Target: the toxin CcdB, from Burkholderiales: MAQFDVYTNPMADQRARIPYWLDLQSDHIAQLGSRVIIPLRTLSSMGPRIDGLQPLVTVGQQELCADVPSVASFPARLLKTPHSSIATQRHDLIAALDYLLSGF
Starting binder, a nanobody, with residues counted straight along the chain rather than by an antibody scheme: EVQLQASGGGFVQPGGSLRLSCAASGSDFSELNMGWFRQAPGKEREFVSAITSDSSGTSYYADSVKGRFTISRDNSKNTVYLQMNSLRAEDTATYYCAPWFFLFGGYGFQYWGQGTQVTVSS

The two are predicted to dock like this:
């Protein structure tokens, strides 16, 4: 598992609205037994997005909202094999985290 | 990886009782919210009951089983139980246990193991 790995949402009954989770935890911090995750939401399941806090990302050919304000902790041992990675899209995701934490 | 084994199923007449057990292998069982779900042939899996990991052990039940089923846990044995009373034919299903999570504005669970068959018929 690595930062920006994308997991199929293990909660099957949420997958229509939240098809994936995104791992945001630094590869340098692996000792906690948990990972920091955010939901990747379908645009149809959301109200208006907040620019800069909820960037758009692409997984395969699907455009999704990276809902950074909905950050959560999840046990690392319950995350299975990643579906994919969006490390190439890291810039907007890191910017959204910085904005969330610092206000600018 | 956490492995979960459900057991205690069987054949029972309507109105009867069964107690299911779900034993976990691995560490950190006491930190997991646990739940039971069931699936009858040709039907979707459905939520039955859940119990939280906190010290109060809050329990949740599907409307169809409230008042008849009781969930409990014994962290010293890494086991969650489902006491099923007043069983009905519609309770016939394979019963599974799984970690149960509240995340991102909703509840859900991850399926982890083999189930145990409960058959209620006269």
């Amino acid at each position: 598992m690595a930062q920006f790995d994308v997991y199929t949402n293990p909660m099957a009954d949420q997958r229509a609205r939240i098809p994936y989770w995104l791992d945001l935890q630094s590869d340098h911090i692996a000792q906690l037994g948990s990972r920091v995750i955010i939901p990747l939401r379908t645009l149809s399941s959301m109200g208006p997005r907040i620019d800069g806090l909820q960037p758009l990302v692409t997984v395969g050919q699907q455009e999704l909202c990276a809902d950074v304000p909905s950050v959560a902790s999840f046990p690392a041992r319950l995350l299975k094999t990643p579906h994919s990675s969006i490390a190439t899209q890291r810039h907007d995701l890191i910017a959204a985290l910085d904005y969330l934490l610092s206000g600018f | 990886e956490v492995q979960l084994q459900a057991s205690g199923g069987g054949f029972v007449q309507p109105g009867g009782s069964l107690r299911l057990s779900c034993a976990a292998s691995g560490s950190d069982f006491s930190e997991l919210n646990m739940g039971w779900f069931r699936q009858a042939p040709g039907k979707e899996r459905e939520f039955v009951s859940a119990i939280t990991s906190d010290s109060s052990g809050t329990s949740y039940y599907a409307d169809s089983v409230k008042g008849r089923f009781t969930i409990s846990r014994d962290n010293s044995k890494n086991t969650v139980y489902l006491q099923m009373n007043s069983l009905r034919a519609e309770d016939t299903a394979t019963y599974y246990c799984a970690p149960w999570f509240f995340l991102f504005g909703g509840y859900g669970f991850q399926y982890w193991g083999q189930g145990t068959q409960v058959t209620v018929s006269s």

Both the structures and the effects described here come from a structure prediction model and its interface score; none has been tested in an experiment.

## Design 1: F101D

F101D changes a residue in CDR3, the binder's third variable loop. In the starting design, which is the first working design, Phe101 sits against Met11, Phe74 and Leu78 of the target, an entirely hydrophobic group.

For binding to CcdB, F101D is predicted to be strongly detrimental, so the working design is unchanged. The model finds no reliable placement for Asp101, so its contacts cannot be read. The likely reason is charge: a carboxylate gains nothing from nonpolar neighbors and pays to give up water.

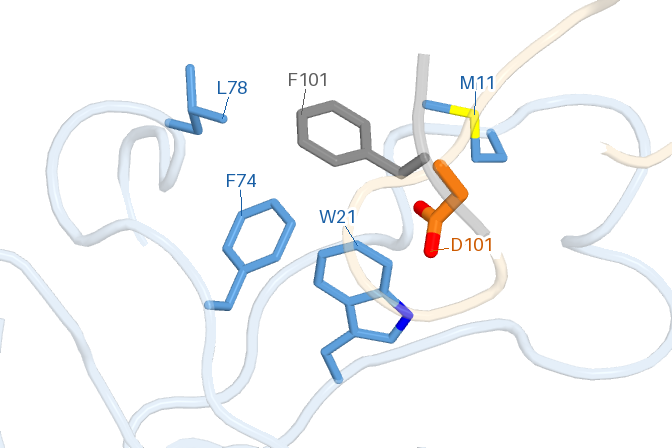
F101D, with the old side chain in gray, the new one in orange and target residues Met11, Trp21, Phe74 and Leu78 in blue. The close-ups each come from a single predicted structure, whose polar contacts are dashed; the text counts only contacts that most of the models share.

## Design 2: F101H

F101H alters the same CDR3 position. The working design still has Phe101 against the target's Met11, Phe74 and Leu78.

F101H is predicted to leave the binder's hold on the target much looser than in the working design, and it is not kept. The position of His101 is again too uncertain to interpret. Histidine keeps an aromatic ring, but a polar one, which probably suits this greasy surface poorly.

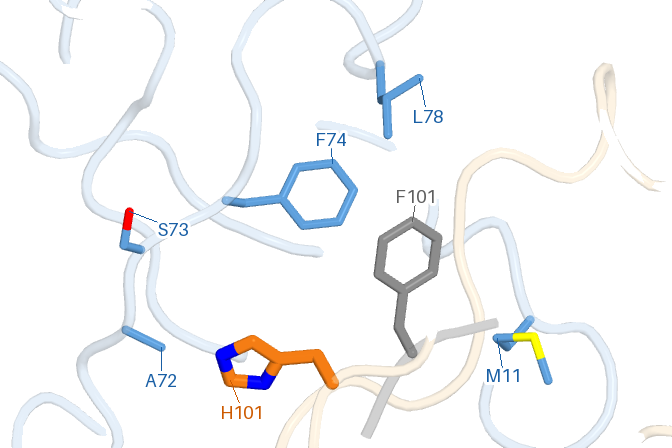
F101H beside target residues Met11, Ala72, Ser73, Phe74 and Leu78.

## Design 3: G106N and F109Y

G106N and F109Y are made together, both in CDR3. In the working design Gly106 only just reaches the target's Gln14, and Phe109 has a similarly light touch on Pro10.

The variant with G106N and F109Y is predicted to be a weaker binder than the working design, which stays in place. Neither new residue is placed with confidence, so the contacts do not explain the loss. Both substitutions add polar groups, but the cost cannot be divided between them.

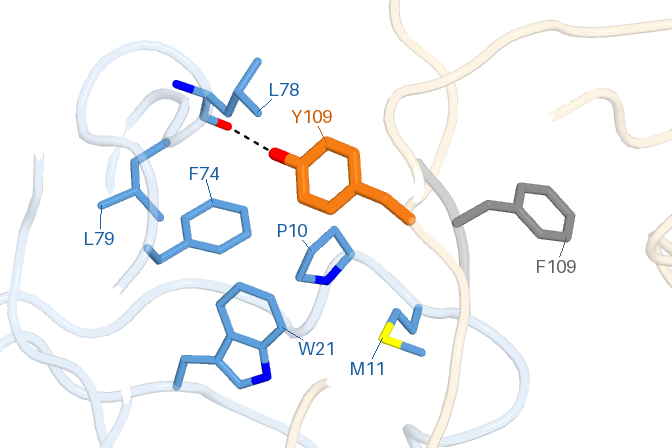
F109Y, from the design that also carries G106N, near target residues Pro10, Met11, Trp21, Phe74, Leu78 and Leu79.

## Design 4: F101A

F101A returns to the CDR3 residue that meets the target's Met11, Phe74 and Leu78, this time cutting the side chain back to a single methyl group.

The binder with F101A is predicted to underperform the working design, plainly though not by the large margin seen with aspartate or histidine. It is not carried forward. Ala101 has no dependable modelled position. Alanine is nonpolar, so the likely problem is size: it is too small to cover the surface that phenylalanine covers.

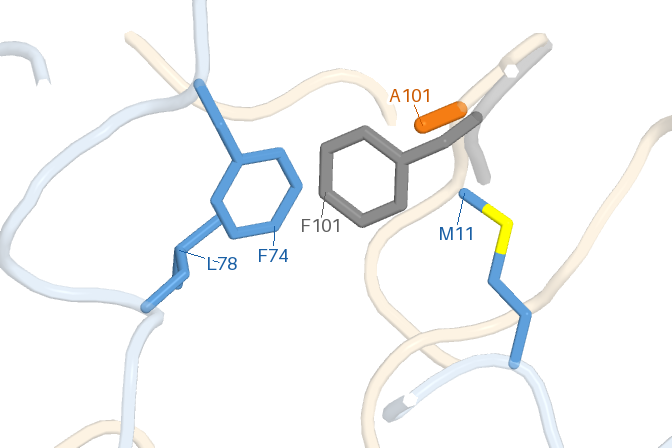
F101A beside target residues Met11, Phe74 and Leu78.

## Design 5: F102D and F104Y

F102D and F104Y are two neighboring CDR3 substitutions. Phe102 has no steady contact with the target in the working design. Phe104 is deeply engaged, touching Trp21, Ile37, Ile38, Pro39, Ser70 and Ala72 of the target.

For binding to CcdB, the pair is predicted to be strongly detrimental, and the working design stands. Neither new side chain has a trustworthy placement. A hydroxyl group on residue 104 may sit badly among so many nonpolar neighbors, but the new charge at 102 could also contribute, and this design does not separate them.

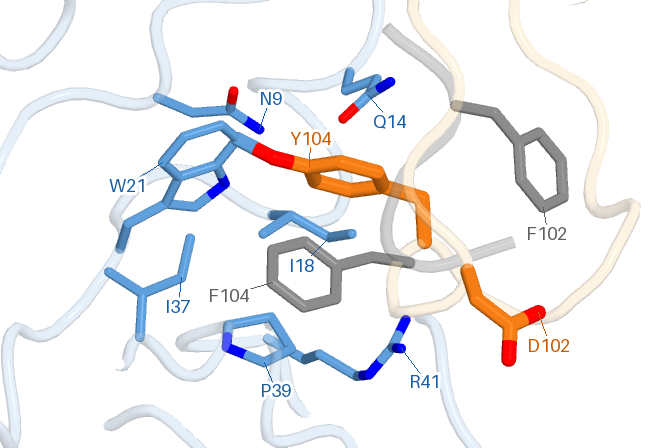
F104Y and F102D, with target residues Asn9, Gln14, Ile18, Trp21, Ile37, Pro39 and Arg41.

## Design 6: Q110L

Q110L lies near the end of CDR3. In the working design, Gln110 touches only Pro10 of the target.

Q110L is predicted to leave the binder's hold on the target much tighter than before, and it becomes part of the working design. Leu110 keeps Pro10 and adds Phe74 and Leu78, while Ser27 in CDR1 gains a hydrogen bond to the target's Arg77. The likely reason is that a nonpolar side chain matches this nonpolar surface better than an amide does.

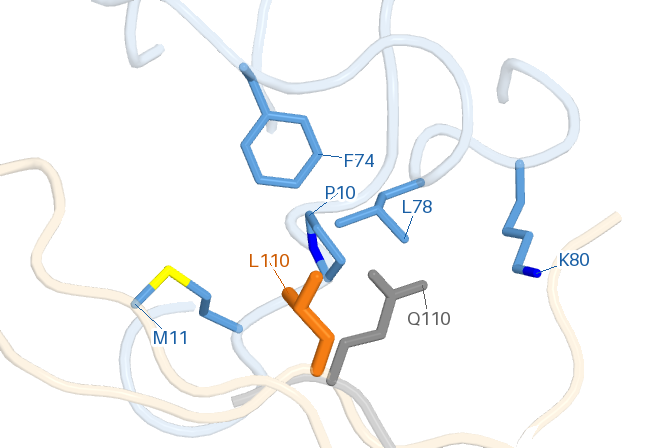
Q110L beside target residues Pro10, Met11, Phe74, Leu78 and Lys80.

## Design 7: L32F and F104Y

L32F, in CDR1, is combined with F104Y, in CDR3. In the working design, which now carries Q110L, Leu32 rests on the target's Leu78, and Phe104 still meets Trp21, Ile37, Ile38, Pro39, Ser70 and Ala72.

The variant with L32F and F104Y is predicted to be a much weaker binder than the working design and is dropped. Neither new residue is confidently placed. Tyrosine at 104 now appears in two poor designs, each time with a partner, so suspicion falls on its added polarity without settling the matter.

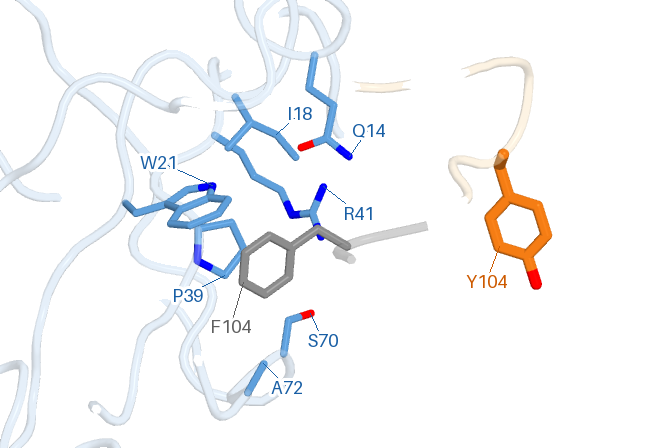
F104Y from this design, laid onto the earlier design's pose, with target residues Gln14, Ile18, Trp21, Pro39, Arg41, Ser70 and Ala72.

## Design 8: F101I

F101I replaces the CDR3 phenylalanine with a branched aliphatic residue. In the working design Phe101 touches Met11, Phe74, Pro75 and Leu78 of the target.

The binder with F101I is predicted to match the working design, so Phe101 is retained. Ile101 itself keeps only Met11. Elsewhere, binder Tyr111 gains contact with the target's Pro10 and Leu78 and its side chain hydrogen-bonds to the backbone of Leu78, while Leu103 loses Met11, and Leu110 and Trp112 lose Leu78. These gains and losses may roughly cancel. Position 101 seems to need nonpolar bulk more than an aromatic ring.

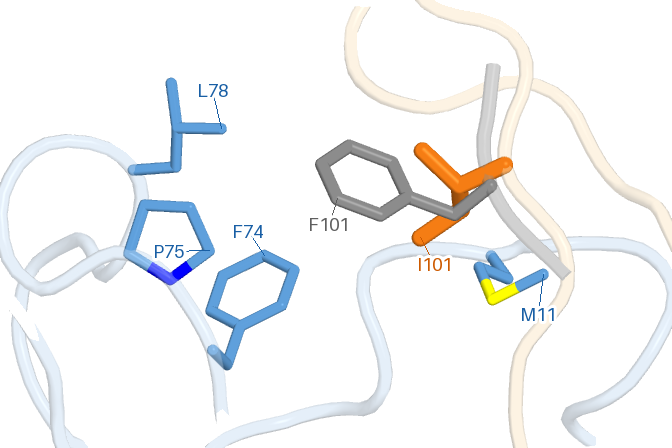
F101I beside target residues Met11, Phe74, Pro75 and Leu78.

## Design 9: L103S

L103S exchanges a CDR3 leucine for a small polar residue. Leu103 sits against Met11, Trp21 and Phe74 of the target, and its backbone hydrogen-bonds to Gln14.

For binding to CcdB, L103S is predicted to be strongly detrimental, and the working design is unchanged. Ser103 cannot be placed reliably, so the fate of the backbone hydrogen bond is unknown. Serine probably offers too little nonpolar surface for these neighbors.

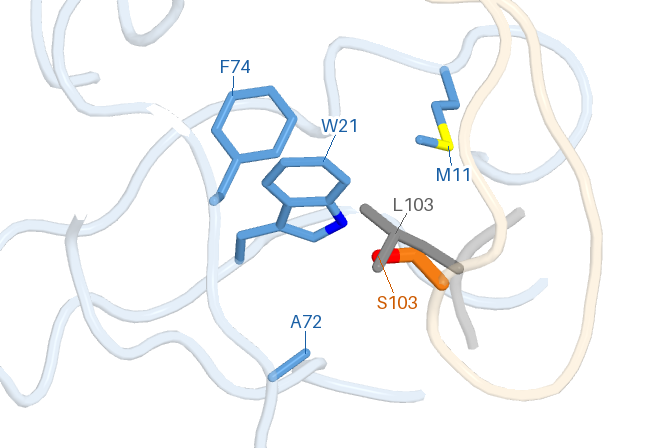
L103S beside target residues Met11, Trp21, Ala72 and Phe74.

## Design 10: L110N

L110N puts a polar amide back at the position changed by Q110L. Leu110 touches the target's Pro10, Phe74 and Leu78.

L110N is predicted to leave the binder's hold on the target much looser than in the working design, so Leu110 stays. The model gives no firm position for Asn110. The result agrees with the earlier gain from glutamine to leucine: a polar side chain appears to suit this nonpolar patch poorly.

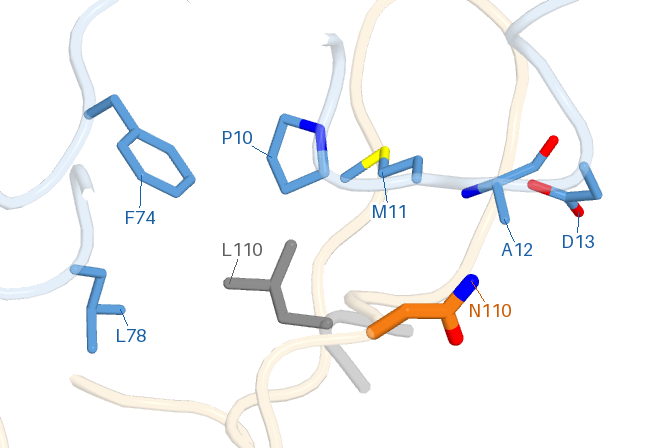
L110N beside target residues Pro10, Met11, Ala12, Asp13, Phe74 and Leu78.

## Design 11: Y111D

Y111D sits at the end of CDR3, next to Leu110. In the working design Tyr111 makes only a glancing contact with the target's Pro10.

The Y111D variant is predicted to be a stronger binder than the working design, and the substitution is carried forward. Asp111 forms a salt bridge with the target's Arg15, touches Ala12, and shares a backbone-to-backbone hydrogen bond with Pro10. The opposite charges of aspartate and arginine are the likeliest source of the gain.

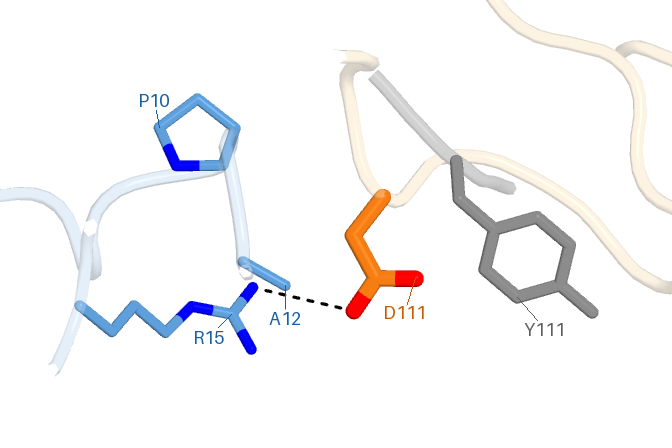
Y111D beside target residues Pro10, Ala12 and Arg15.

## Design 12: S27I and G106S

S27I, in CDR1, is paired with G106S, in CDR3. In the working design, now with Q110L and Y111D, Ser27 hydrogen-bonds to the target's Arg77, and Gly106 lies only lightly against Met11 and Gln14.

The binder with S27I and G106S is predicted to outbind the working design, and both substitutions are kept. Ile27 gives up the hydrogen bond but rests on Leu78, while the backbone of neighboring Gly26 now hydrogen-bonds to Arg77. Ser106 hydrogen-bonds to Gln14. Nonpolar contact at one site and polar pairing at the other both look favorable, but their shares of the gain are unknown.

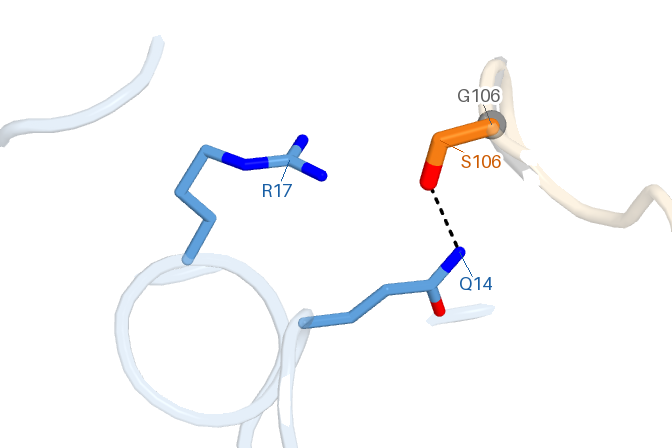
G106S, from the design that also carries S27I, beside target residues Gln14 and Arg17.

## Design 13: D111Y

D111Y restores the original tyrosine in the newer background. Asp111 has its salt bridge with the target's Arg15, its contact with Ala12 and its backbone pairing with Pro10.

For binding to CcdB, D111Y is predicted to be detrimental, so Asp111 remains. Tyr111 has only slight contact with Pro10 and Lys80, and the salt bridge is gone. Losing that charge pairing probably explains the drop, which mirrors the gain from the opposite substitution.

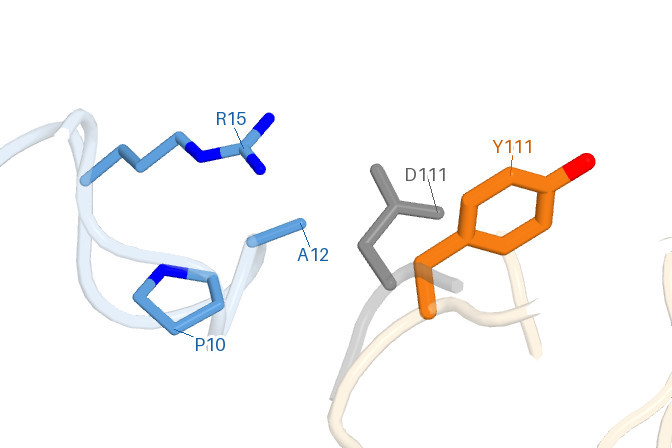
D111Y beside target residues Pro10, Ala12 and Arg15.

## Design 14: G108M

G108M adds a long, flexible side chain to CDR3 where there was none. Gly108 has only a marginal contact with the target's Met11.

G108M is predicted to leave the binder's hold on the target much looser than in the working design, and it is not kept. Met108 does touch Met11, Gln14 and Trp21. In exchange, Phe101 and Leu103 both lose Met11, and the backbone of Leu103 loses its hydrogen bond to Gln14. The added bulk probably displaces better-fitting neighbors.

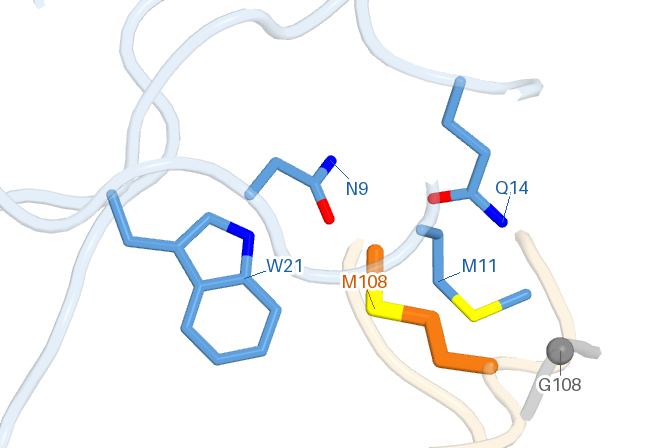
G108M beside target residues Asn9, Met11, Gln14 and Trp21.

## Design 15: F104L

F104L tests a smaller nonpolar residue at the deeply engaged CDR3 position. Phe104 now touches Ile18, Trp21, Ile37, Ile38, Pro39, Ser70 and Ala72 of the target.

The F104L variant is predicted to be a much weaker binder than the working design, so Phe104 stays. Leu104 has no confident placement. Because leucine is also hydrophobic, the loss probably reflects its smaller size or its missing ring.

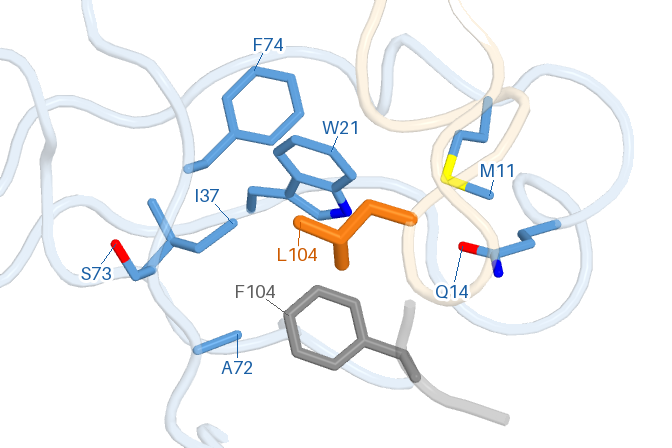
F104L, laid onto the earlier design's pose, with target residues Met11, Gln14, Trp21, Ile37, Ala72, Ser73 and Phe74.

## Design 16: F104W

F104W goes the other way, to a larger aromatic residue, at the position facing the target's Ile18, Trp21, Ile37, Ile38, Pro39, Ser70 and Ala72.

The binder with F104W is predicted to underperform the working design, and phenylalanine is retained. Trp104 keeps nearly all of those contacts. Its side chain also hydrogen-bonds to the backbone of Ser70, and its own backbone to Arg17. The contacts alone therefore do not explain the loss; the extra bulk may be hard to accommodate.

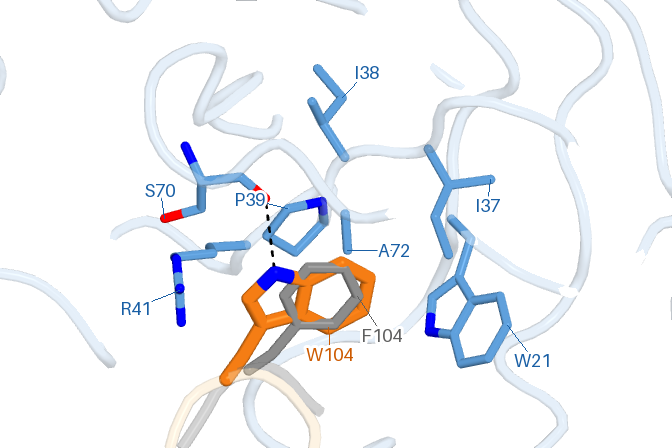
F104W beside target residues Trp21, Ile37, Ile38, Pro39, Arg41, Ser70 and Ala72.

## Design 17: L103F

L103F places an aromatic ring where Leu103 meets the target's Met11, Trp21 and Phe74 and hydrogen-bonds through its backbone to Gln14.

For binding to CcdB, L103F is predicted to be detrimental, and Leu103 stays. Phe103 keeps every one of those contacts and adds Ala72 and Ser73, while nearby Phe104 loses Ile18. That small loss hardly accounts for the result, though the larger ring may crowd its surroundings.

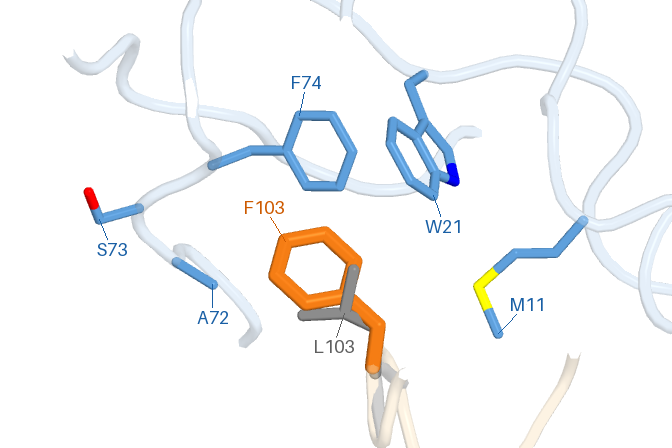
L103F beside target residues Met11, Trp21, Ala72, Ser73 and Phe74.

## Design 18: L110W

L110W enlarges the CDR3 side chain that touches the target's Pro10, Phe74 and Leu78.

L110W is predicted to leave the binder's hold on the target much looser than in the working design, so Leu110 stays. Yet Trp110 keeps all three contacts, adds Lys80, and hydrogen-bonds through its side chain to the backbone of Leu78. Ser106 also gains a hydrogen bond to Arg17. The contacts do not explain the loss; excess size is one possibility.

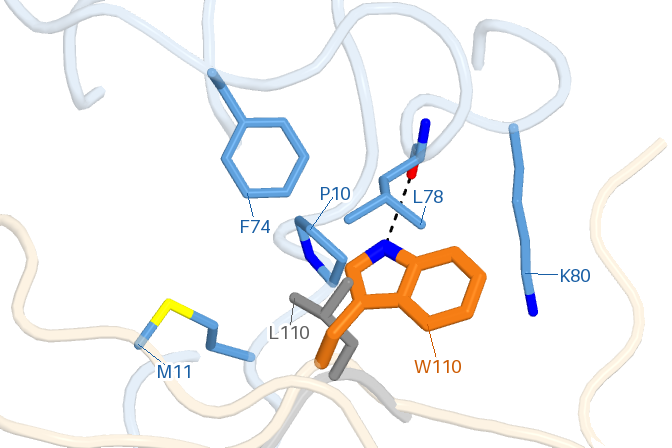
L110W beside target residues Pro10, Met11, Phe74, Leu78 and Lys80.

## Design 19: L103F and D111W

L103F returns alongside D111W. Leu103 has its contacts with the target's Met11, Trp21 and Phe74 and its backbone bond to Gln14; Asp111 has its salt bridge with Arg15, its contact with Ala12 and its backbone pairing with Pro10.

The variant with L103F and D111W is predicted to be a much weaker binder than the working design and is not kept. Phe103 again gains neighbors, now including Ile37, and Leu110 reaches Met11, but Trp111 merely grazes Lys80. L103F alone costs less, so losing Asp111 and its charge pairing probably adds to the damage.

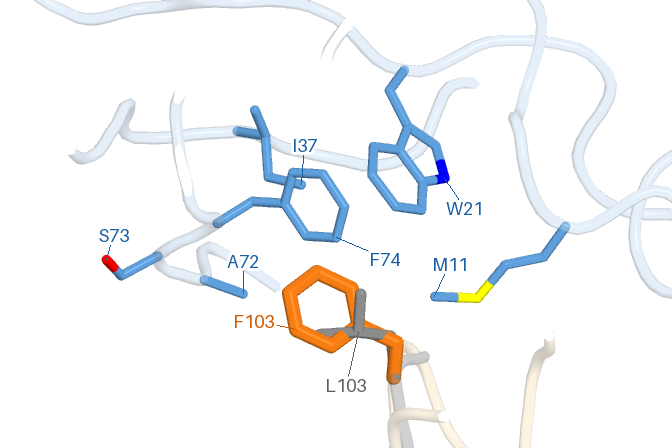
L103F, from the design that also carries D111W, beside target residues Met11, Trp21, Ile37, Ala72, Ser73 and Phe74.

## The best design

The best design is the one reached with S27I and G106S, which also carries Q110L and Y111D. It is predicted to bind much more strongly than the starting nanobody.

Final binder: EVQLQASGGGFVQPGGSLRLSCAASGIDFSELNMGWFRQAPGKEREFVSAITSDSSGTSYYADSVKGRFTISRDNSKNTVYLQMNSLRAEDTATYYCAPWFFLFGSYGFLDWGQGTQVTVSS

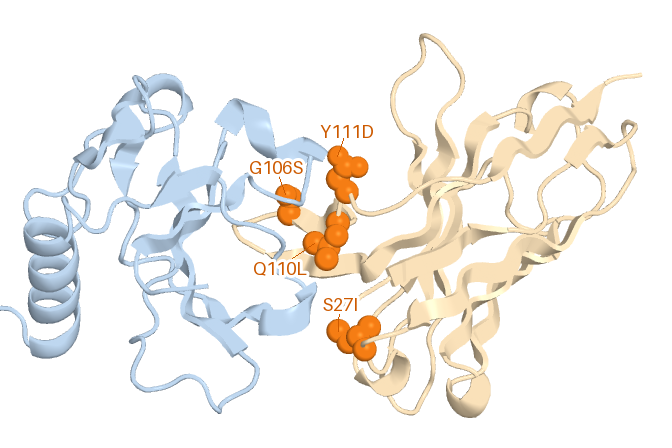
The whole final complex, with the target in pale blue, the binder in pale orange and the side chains that differ from the start as orange spheres.

## What this target wants from a binder

The predictions favor a CDR3 loop that presses nonpolar side chains of fitting size onto CcdB. Position 104 carries the broadest contact, spanning Ile18 to Ala72 of the target, and phenylalanine is the best residue tried there. Leucine and tryptophan each fare worse on their own, and tyrosine appears only in poor pairs. Position 103 favors leucine over serine or phenylalanine. Position 101 needs nonpolar bulk: phenylalanine and isoleucine are predicted to be equivalent, alanine falls short, and aspartate and histidine fall further.

Position 110 favors leucine against Pro10, Phe74 and Leu78. Polar glutamine and asparagine do worse there, and so does oversized tryptophan. Next to it, position 111 favors aspartate, whose negative charge can pair with the target's Arg15; tyrosine is worse in both backgrounds.

Some lessons are less certain. Isoleucine at 27 and serine at 106 look favorable together, but neither is tested alone. Glycine at 108 is better left small, since methionine there goes with lost contacts at its neighbors.

The predictions therefore advise against placing polar or charged groups on the hydrophobic patch, and against assuming that a bigger side chain helps. Several larger residues gain contacts here and are still predicted to bind less well.